Biochemist: The target is a SAM-dependent methyltransferase from Paenibacillus, possibly just one domain of it. Its sequence is: MVDHLKHQGPYYCPYCNNTIVRFRPWPDIYDFPKCQYEMWNKQTAMCPVCSSFDRERLYKFYIERETDLLARPQKLLHIAPEKNLRNWLKGYPNISYICGDLMPQDSEMERVDLTAMPYADETFDAVICSHVLEHVTEDHKAMGEIYRVLKPNGWSILQVPIALNFEEILEDPAVTSPQARQEHFGQDDHVRIYNRKGFVGRLEAAGFHVVLFNLAEKYGVEEANLYGLSEKDTLYIGTKQTVPAP

The starting design is a 69-residue minibinder: MPDSLEELRDMSVEQLADIINIYKRNPGVLKKLFEVLSRDQLEKLYEVFKKKGSPRSEFIAKPIEEALK

A model of the two together, with the target as the first chain:
Amino acid sequence: MVDHLKHQGPYYCPYCNNTIVRFRPWPDIYDFPKCQYEMWNKQTAMCPVCSSFDRERLYKFYIERETDLLARPQKLLHIAPEKNLRNWLKGYPNISYICGDLMPQDSEMERVDLTAMPYADETFDAVICSHVLEHVTEDHKAMGEIYRVLKPNGWSILQVPIALNFEEILEDPAVTSPQARQEHFGQDDHVRIYNRKGFVGRLEAAGFHVVLFNLAEKYGVEEANLYGLSEKDTLYIGTKQTVPAP
Amino acid sequence: MPDSLEELRDMSVEQLADIINIYKRNPGVLKKLFEVLSRDQLEKLYEVFKKKGSPRSEFIAKPIEEALK
Repeated sequence: MVDHLKHQGPYYCPYCNNTIVRFRPWPDIYDFPKCQYEMWNKQTAMCPVCSSFDRERLYKFYIERETDLLARPQKLLHIAPEKNLRNWLKGYPNISYICGDLMPQDSEMERVDLTAMPYADETFDAVICSHVLEHVTEDHKAMGEIYRVLKPNGWSILQVPIALNFEEILEDPAVTSPQARQEHFGQDDHVRIYNRKGFVGRLEAAGFHVVLFNLAEKYGVEEANLYGLSEKDTLYIGTKQTVPAP
Repeated sequence: MPDSLEELRDMSVEQLADIINIYKRNPGVLKKLFEVLSRDQLEKLYEVFKKKGSPRSEFIAKPIEEALK
């Protein structure tokens, strides 16, 4: 086999390790122009070979470069797991990997209600919970549960769609029908739209110390663009700090 | 704007199932997706998700079945 995959295009998929001409765009099915989403890689959404999604590529980069998850015995909870991220993490024998969803996709997945998780306090070194909290009416309860099950010094990827142009979280308990939610929140099963300040504030109220990771800022925009990511792409990390001894 | 909807029509059943999995909690998005797919694609997708029988796959199979009516 010749090296025709090297330098053939401007992009690289870290899951299938292919150099590619382009990522596939988002399906332009719903348009919500009132929201300026922070992470919105419309033209570079999915790998054409393995279907890895932009956020999965960002999470893999973060895990590899910014954490010790792959190098030490770790217990990880992955909620509503992305396919490529799940398969990749399961390949590490040092990781005790548990995944769950309120509606499991297969027999290996546990049934997990984020507002009442069936795990003891301080069980996990890390939690990944991506694009779930915007569906959860009682998001404070879910955030509290994620915090509760994390070990001291544990961390979590806590990602949601973020509207950069909103001054506060858009939320209305009277909006309950799918049609009304489509009109108010842009999708018929979302119960809110987060802004950055509001999302970080709710995580802090649950006890997290929040770290914002921006790949382009730390590693350069050319590195981000290689994976089909953008300058604005920001990852939200919630950490459980130990209380200093008196 | 790039024509992302036309690109969907040329995808394999496996690639489409991967897209559906990304949108698995977004029934409105899935409904719109199923409106733009060919009948042949929908029939193949229906068999994939119906055969799996999991709670999530049954949830996905139902709107495919409605789109085939």

How does it sit on the target?

Structural biologist: All the structures and binding effects here are computed, not measured in a laboratory. The helical binder rests mostly on target loops. In its first helix, Glu7 forms salt bridges with the target's Arg22 and Arg24, and Leu8 lies against the target's Pro27. In the second, Asp18 pairs with target Lys83, while Ile19, Ile22 and Tyr23 meet target Met46, Phe53 and Trp26, respectively. Binder Asn26 and Gly28 reach the target's Gln187 to Asp189, and binder Arg56 lies along its Asp101 to Gln105.

Biochemist: Would L33W+K52R make the binder better?

Structural biologist: Probably not; predicted binding is far worse. Binder Leu33 rests against target Ile29, while Lys52 has no lasting contact. The variant cannot be placed reliably. Tryptophan may be too bulky for the leucine's space, but this trial cannot separate the two replacements.

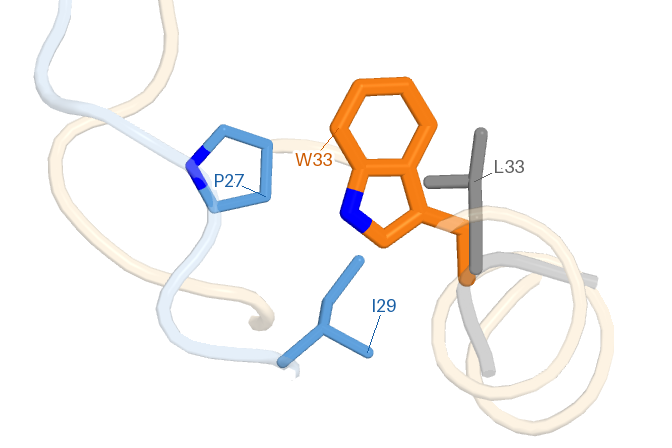
L33W, laid onto the reference pose near target Pro27 and Ile29, with the old side chain in gray, the new one in orange and target residues in blue. In every panel, a dashed line is a polar contact in that particular model; the text follows the consensus of the predictions, so the two can differ.

Biochemist: Does K24L improve binding to the target?

Structural biologist: No, the prediction is roughly neutral. Binder Lys24 hydrogen-bonds to target Gln105, whereas leucine lies against target Met103. Elsewhere, binder Gln15 gains contact with target Met46, and binder Arg25 loses its hydrogen bond to the target's His131 backbone. Nonpolar packing may offset the lost polar interactions. The starting design remains the reference, our best so far.

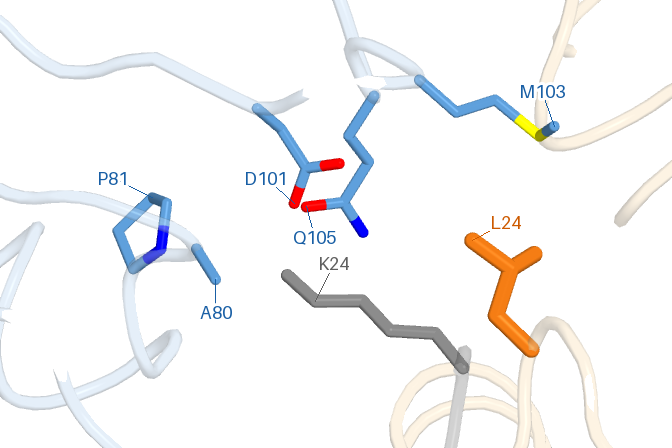
K24L beside target Asp101, Met103 and Gln105.

Biochemist: What's the binding verdict on M1G+F59Y?

Structural biologist: Indifferent: no real change is predicted. Binder Met1 has no stable contact, while the glycine's backbone hydrogen-bonds to target Asp28. Binder Tyr59 covers target Met103 as the phenylalanine does, so its hydroxyl seems to add little. Binder Asp10 also comes against the target's own Met1, but we keep neither replacement.

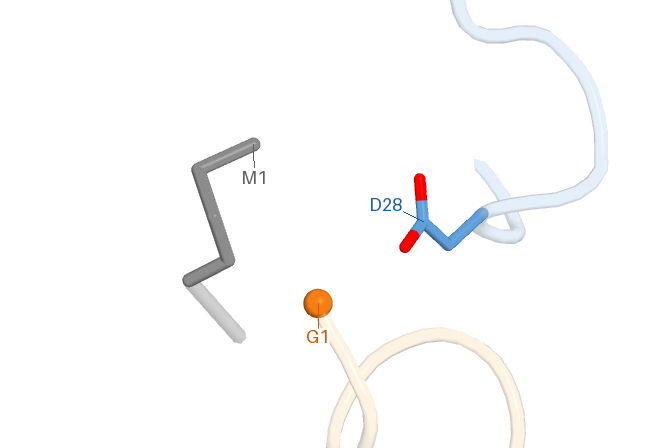
M1G near target Asp28, with the old binder laid onto the new pose.

Biochemist: Would M11Y+N26Q be an improvement?

Structural biologist: Probably not; it looks worse in the prediction. Binder Met11 lies against target Arg24, and binder Asn26 hydrogen-bonds to target Gln187 and Asp189. The variant has no trustworthy placement. A rigid ring replacing flexible methionine could crowd the interface, or the longer glutamine could overshoot its partners.

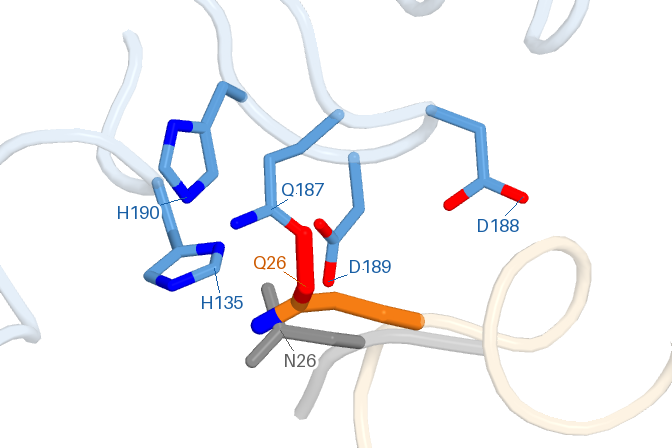
N26Q near target Gln187, Asp188, Asp189 and His190.

Biochemist: Does I22P strengthen binding?

Structural biologist: No, it is predicted to weaken it. Binder Ile22 sits in the second helix against target Phe53, and with proline the binding arrangement becomes uncertain. Proline lacks the backbone NH used in helical hydrogen bonds, so it probably distorts the helix that presents this hydrophobic contact.

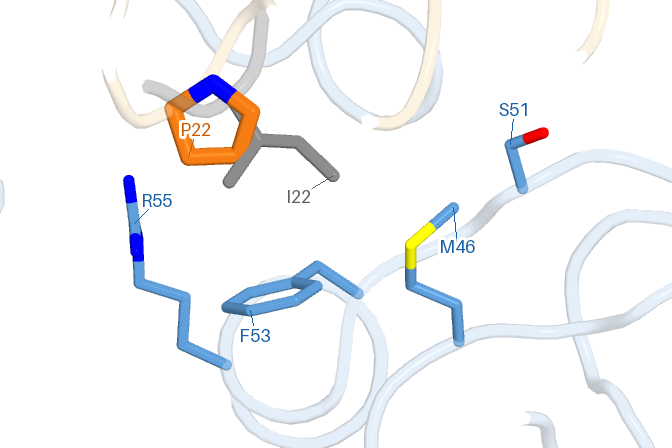
I22P, laid onto the reference pose near target Met46, Ser51 and Phe53.

Biochemist: What's the verdict on L8F?

Structural biologist: Unfavorable: much weaker predicted binding. Binder Leu8 meets the nonpolar ring of target Pro27, and no dependable complex emerges with phenylalanine. Both side chains are hydrophobic, so I suspect shape: a broad, flat ring may not fit where branched leucine does.

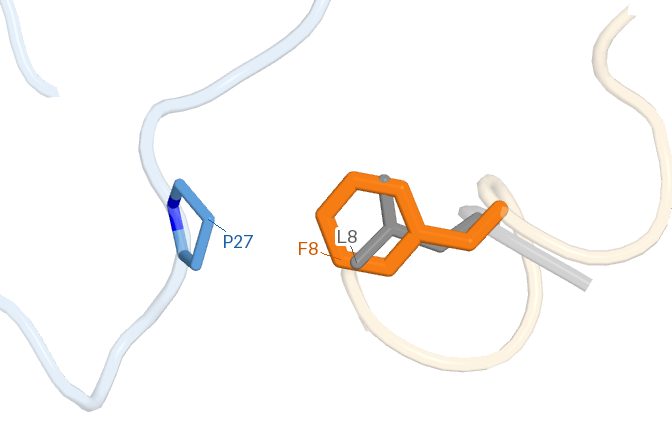
L8F beside target Pro27.

Biochemist: Would K32V+R56E help?

Structural biologist: Probably not; computed binding is far worse. Binder Lys32 only grazes target Ile29, but binder Arg56 forms a salt bridge with target Asp101, lies along Met103 and Gln105, and shares a backbone hydrogen bond with Pro104. The variant's position is unresolved. Glutamate facing Asp101 could turn attraction into repulsion, though valine, which suits helices poorly, may contribute too.

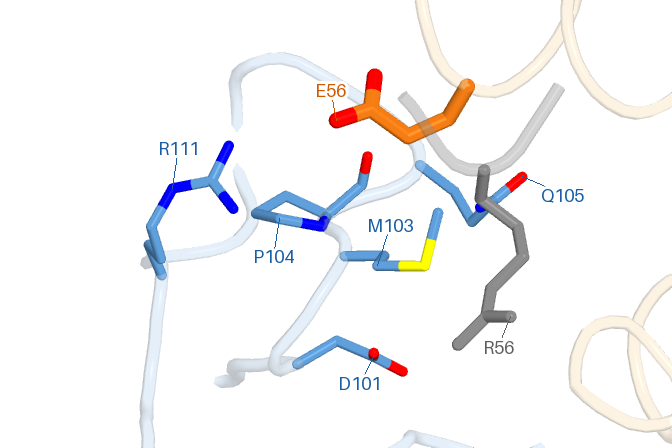
R56E near target Asp101, Met103, Pro104 and Gln105.

Biochemist: Does Q15H+N26R improve binding?

Structural biologist: No, the modelled binding is worse. Binder Gln15 hydrogen-bonds to the backbone of target Pro48, and Asn26 reaches target Gln187 and Asp189. I can't read new contacts from so uncertain a complex. Arginine might seem suited to an acidic loop, but it could be too long; equally, histidine may miss the backbone that glutamine reaches.

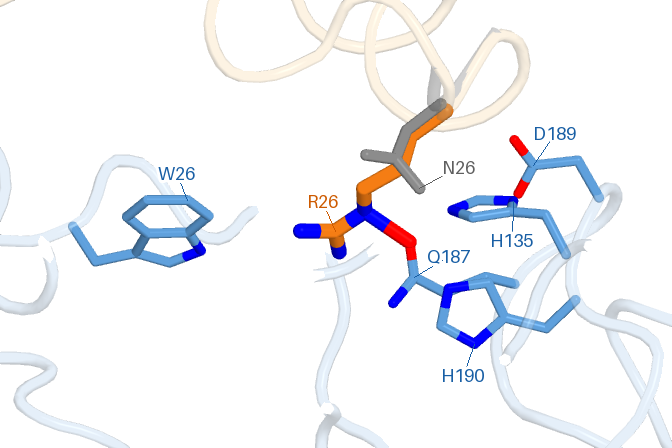
N26R near target His135, Gln187, Asp189 and His190.

Biochemist: What's the binding verdict on L5V?

Structural biologist: Unfavorable: weaker binding is expected. Binder Leu5 only brushes target Asp28 and Ile29, and valine keeps no consistent contact. Binder Asn26 and Val29 actually gain packing against target Asp189 and Gln187, so the contacts explain little. Perhaps valine, branched close to the backbone, destabilizes the first helix.

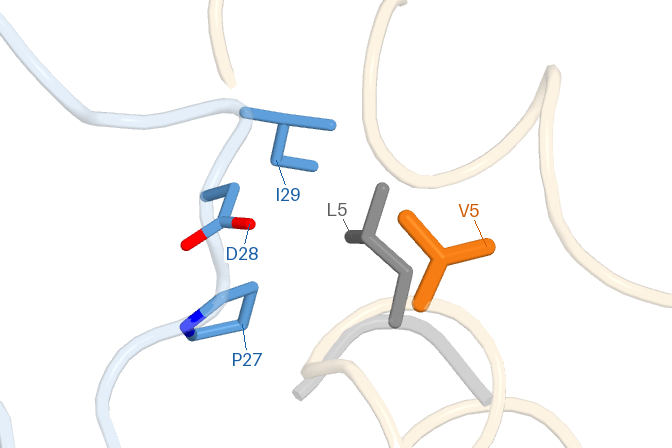
L5V near target Pro27, Asp28 and Ile29.

Biochemist: Would D18T make the binder better?

Structural biologist: Probably not; the prediction is worse. Binder Asp18 hydrogen-bonds to target Ser51 and forms a salt bridge with target Lys83. With threonine, the binder finds no convincing placement. A hydroxyl can hydrogen-bond but carries no charge, so losing the lysine pairing is a likely cause.

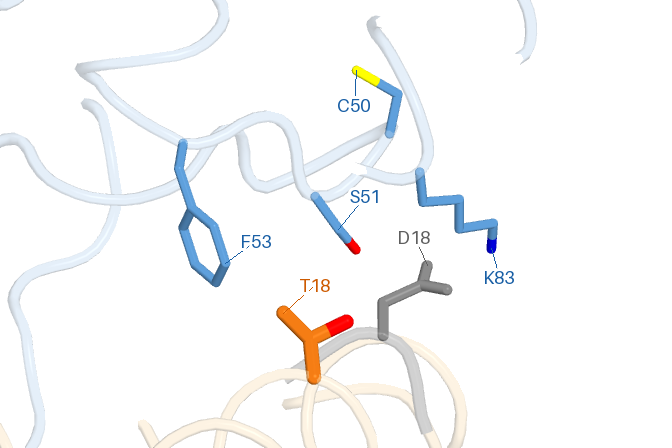
D18T near target Cys50, Ser51, Phe53 and Lys83.

Biochemist: Does L8M improve binding?

Structural biologist: No, predicted binding weakens. Binder Met8 still meets target Pro27, and Asp10 gains contact with target Met1. Farther away, binder Lys24 stops packing against target Gln105, and Arg25 loses its bond to the target's His131 backbone. Taken with L8F, this suggests that leucine's particular shape helps seat the binder.

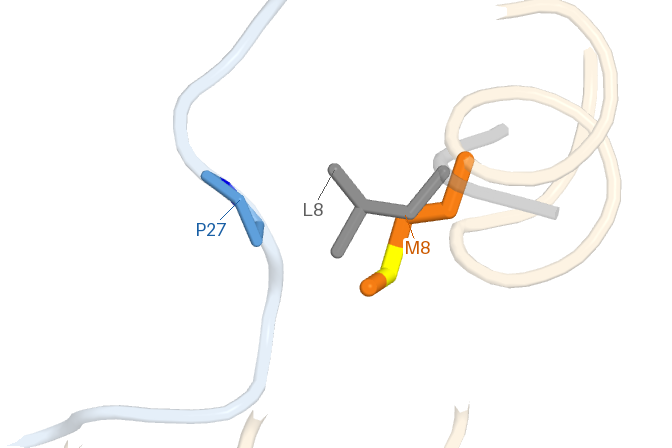
L8M beside target Pro27.

Biochemist: What's the verdict on Y23F?

Structural biologist: Favorable: stronger predicted binding. Binder residue 23 lies against target Trp26 both before and after, so the contacts alone don't explain the gain. Tyrosine's hydroxyl has no evident target partner, and removing it may spare the cost of burying a polar group. This variant becomes the reference.

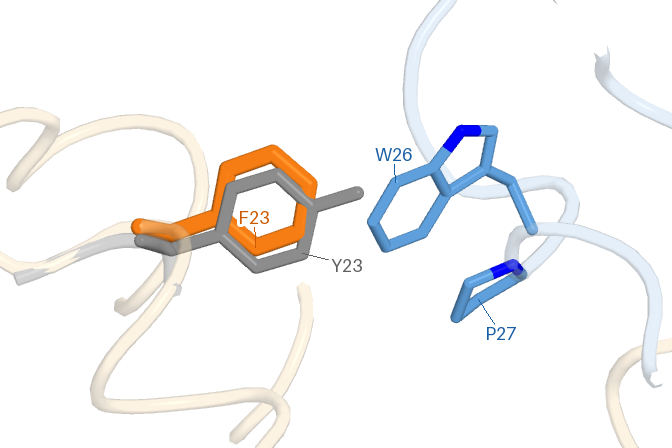
Y23F beside target Trp26 and Pro27.

Biochemist: Would G28D improve on that?

Structural biologist: Probably not; it looks worse in the model. The backbone of binder Gly28 hydrogen-bonds to target Asp188, whereas aspartate loses that bond and merely skims target Gln182. Binder Val29 gains contact with target Tyr30, but Arg25 loses its bond to target His131. Added bulk and negative charge probably hinder a close approach to the acidic loop.

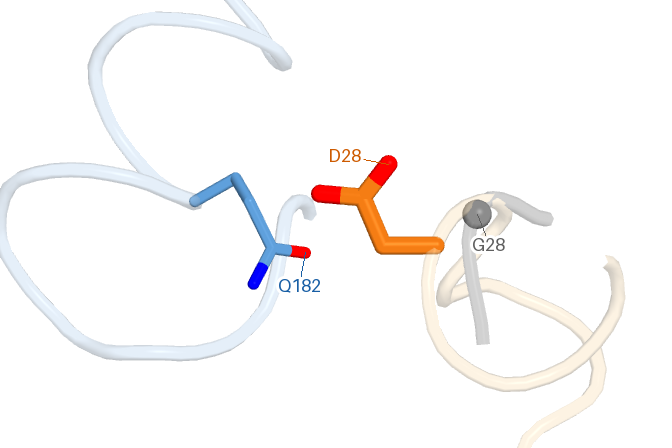
G28D near target Gln182, with the old binder laid onto the new pose.

Biochemist: Does P2S+N26S improve binding?

Structural biologist: Yes, according to the prediction. Binder Pro2 has no persistent contact, and Ser2 lightly touches target Asp28, whose packing partner shifts from binder Ser4 to Leu5. In the current reference, binder Asn26 lies against target Gln187 and hydrogen-bonds to His190; Ser26 bonds to Asp188 instead. A short hydroxyl side chain may suit this loop, though either replacement could be responsible. Both join Y23F in the reference.

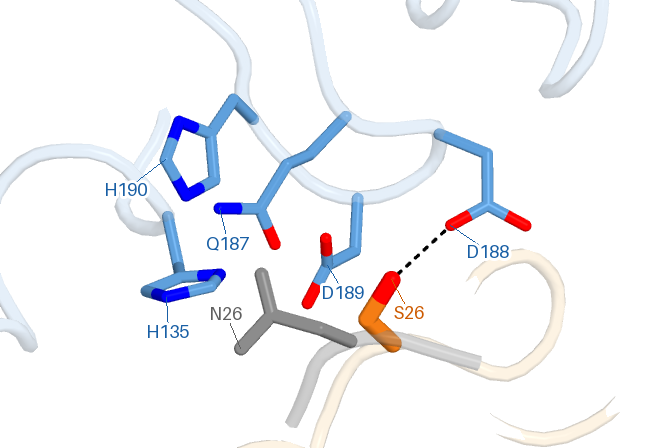
N26S near target Gln187, Asp188, Asp189 and His190.

Biochemist: What's the binding verdict on I22V+R56Y?

Structural biologist: Indifferent: predicted binding is about the same. Binder Ile22 now touches target Trp26, Met46 and Phe53; valine gives up Met46, which binder Gln15 picks up. Binder Tyr56 loses the salt bridge to target Asp101 but still covers Met103 and Gln105, and hydrogen-bonds to the Met103 backbone. Binder Lys24 and Ser54 lose their hydrogen bonds to target Gln105. The salt bridge thus seems dispensable in this combination, but the reference stays unchanged.

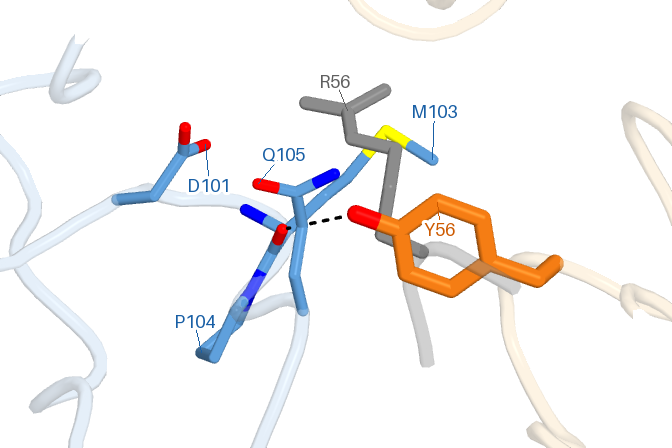
R56Y near target Asp101, Met103, Pro104 and Gln105.

Biochemist: Would I22V+K24R make the binder better?

Structural biologist: Probably, yes; computed binding is stronger. Binder Val22 keeps target Phe53 but leaves Trp26 and Met46. Binder Arg24 retains the salt bridge that Lys24 makes with target Asp101 in this reference, and trades Gln105 for packing on Met103. Binder Ser26 gains contact with target Gln187, while Asn21, Ser54 and Arg56 lose some interactions around target Pro104 and Gln105. Arginine's broad, charged end may suit both aspartate and methionine, but its effect isn't isolated. Both replacements enter the reference.

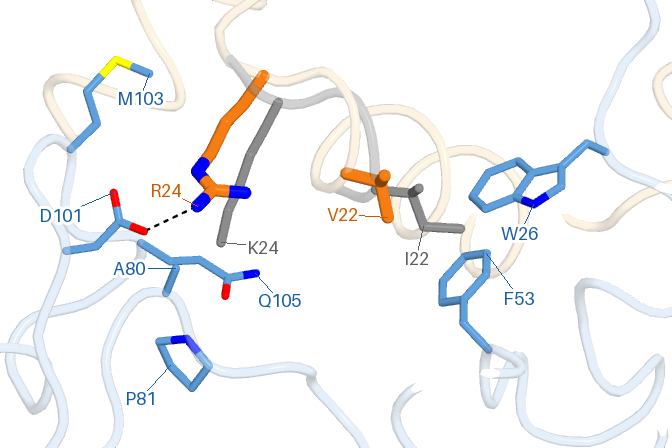
K24R and I22V near target Trp26, Phe53, Asp101, Met103 and Gln105.

Biochemist: Does S54A improve binding?

Structural biologist: No, predicted binding is much worse. Binder Ser54, in a loop, makes only glancing contact with target Pro104 and Gln105, and alanine has no regular partner. Binder Asn21 regains its hydrogen bond to target Gln105, and Ser26 shifts its hydrogen bonding from target Asp188 to Gln187 and Asp189. These changes don't account for so large a drop. The serine hydroxyl may help shape the binder's own loop.

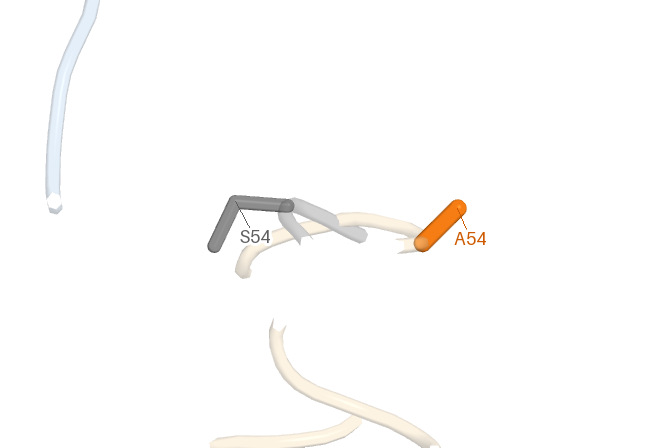
S54A, with the old binder laid onto the new pose and no target residue near enough to draw.

Biochemist: Which design is best overall?

Structural biologist: The one carrying P2S+I22V+Y23F+K24R+N26S. It is predicted to bind far better than the starting design, and its interface is modelled with confidence. Its sequence is: MSDSLEELRDMSVEQLADIINVFRRSPGVLKKLFEVLSRDQLEKLYEVFKKKGSPRSEFIAKPIEEALK

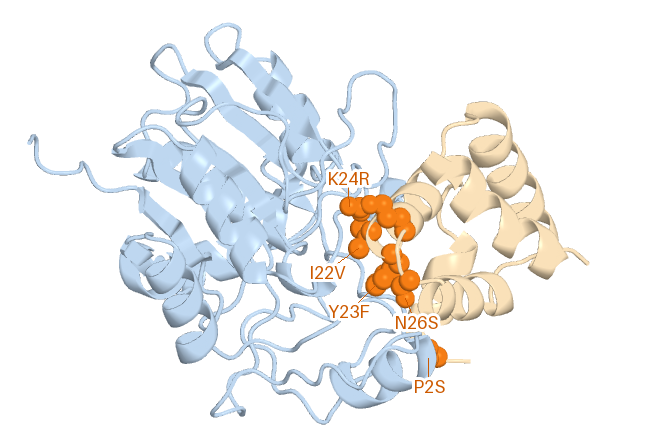
The whole final complex, with the target in pale blue, the binder in pale orange and side chains that differ from the start as orange spheres.

Biochemist: So what does this target want from a binder?

Structural biologist: The predictions favor closely fitting hydrophobic side chains: binder Leu8 on target Pro27, Val22 on Phe53 and Phe23 on Trp26, with Ile19 against Met46 and Leu33 against Ile29. Around these they favor complementary charges: binder Asp18 with target Lys83, and Arg24 and Arg56 beside target Asp101 and Met103, although tyrosine is tolerated at 56 alongside I22V. Binder Glu7 also pairs with target Arg22 and Arg24, but no trial tests it.

Facing target Asp188, the predictions favor small residues, Ser26 and Gly28. The support for Ser26, Val22 and Arg24 comes from paired replacements. Binder Leu5 and Ser54 appear worth keeping despite their modest contacts.

They argue against proline in the second helix, phenylalanine or methionine at binder position 8, losing the charge at 18, and aspartate at 28. More tentatively, because these come paired with other replacements, avoid long side chains at 26, tryptophan at 33 and an acidic residue at 56.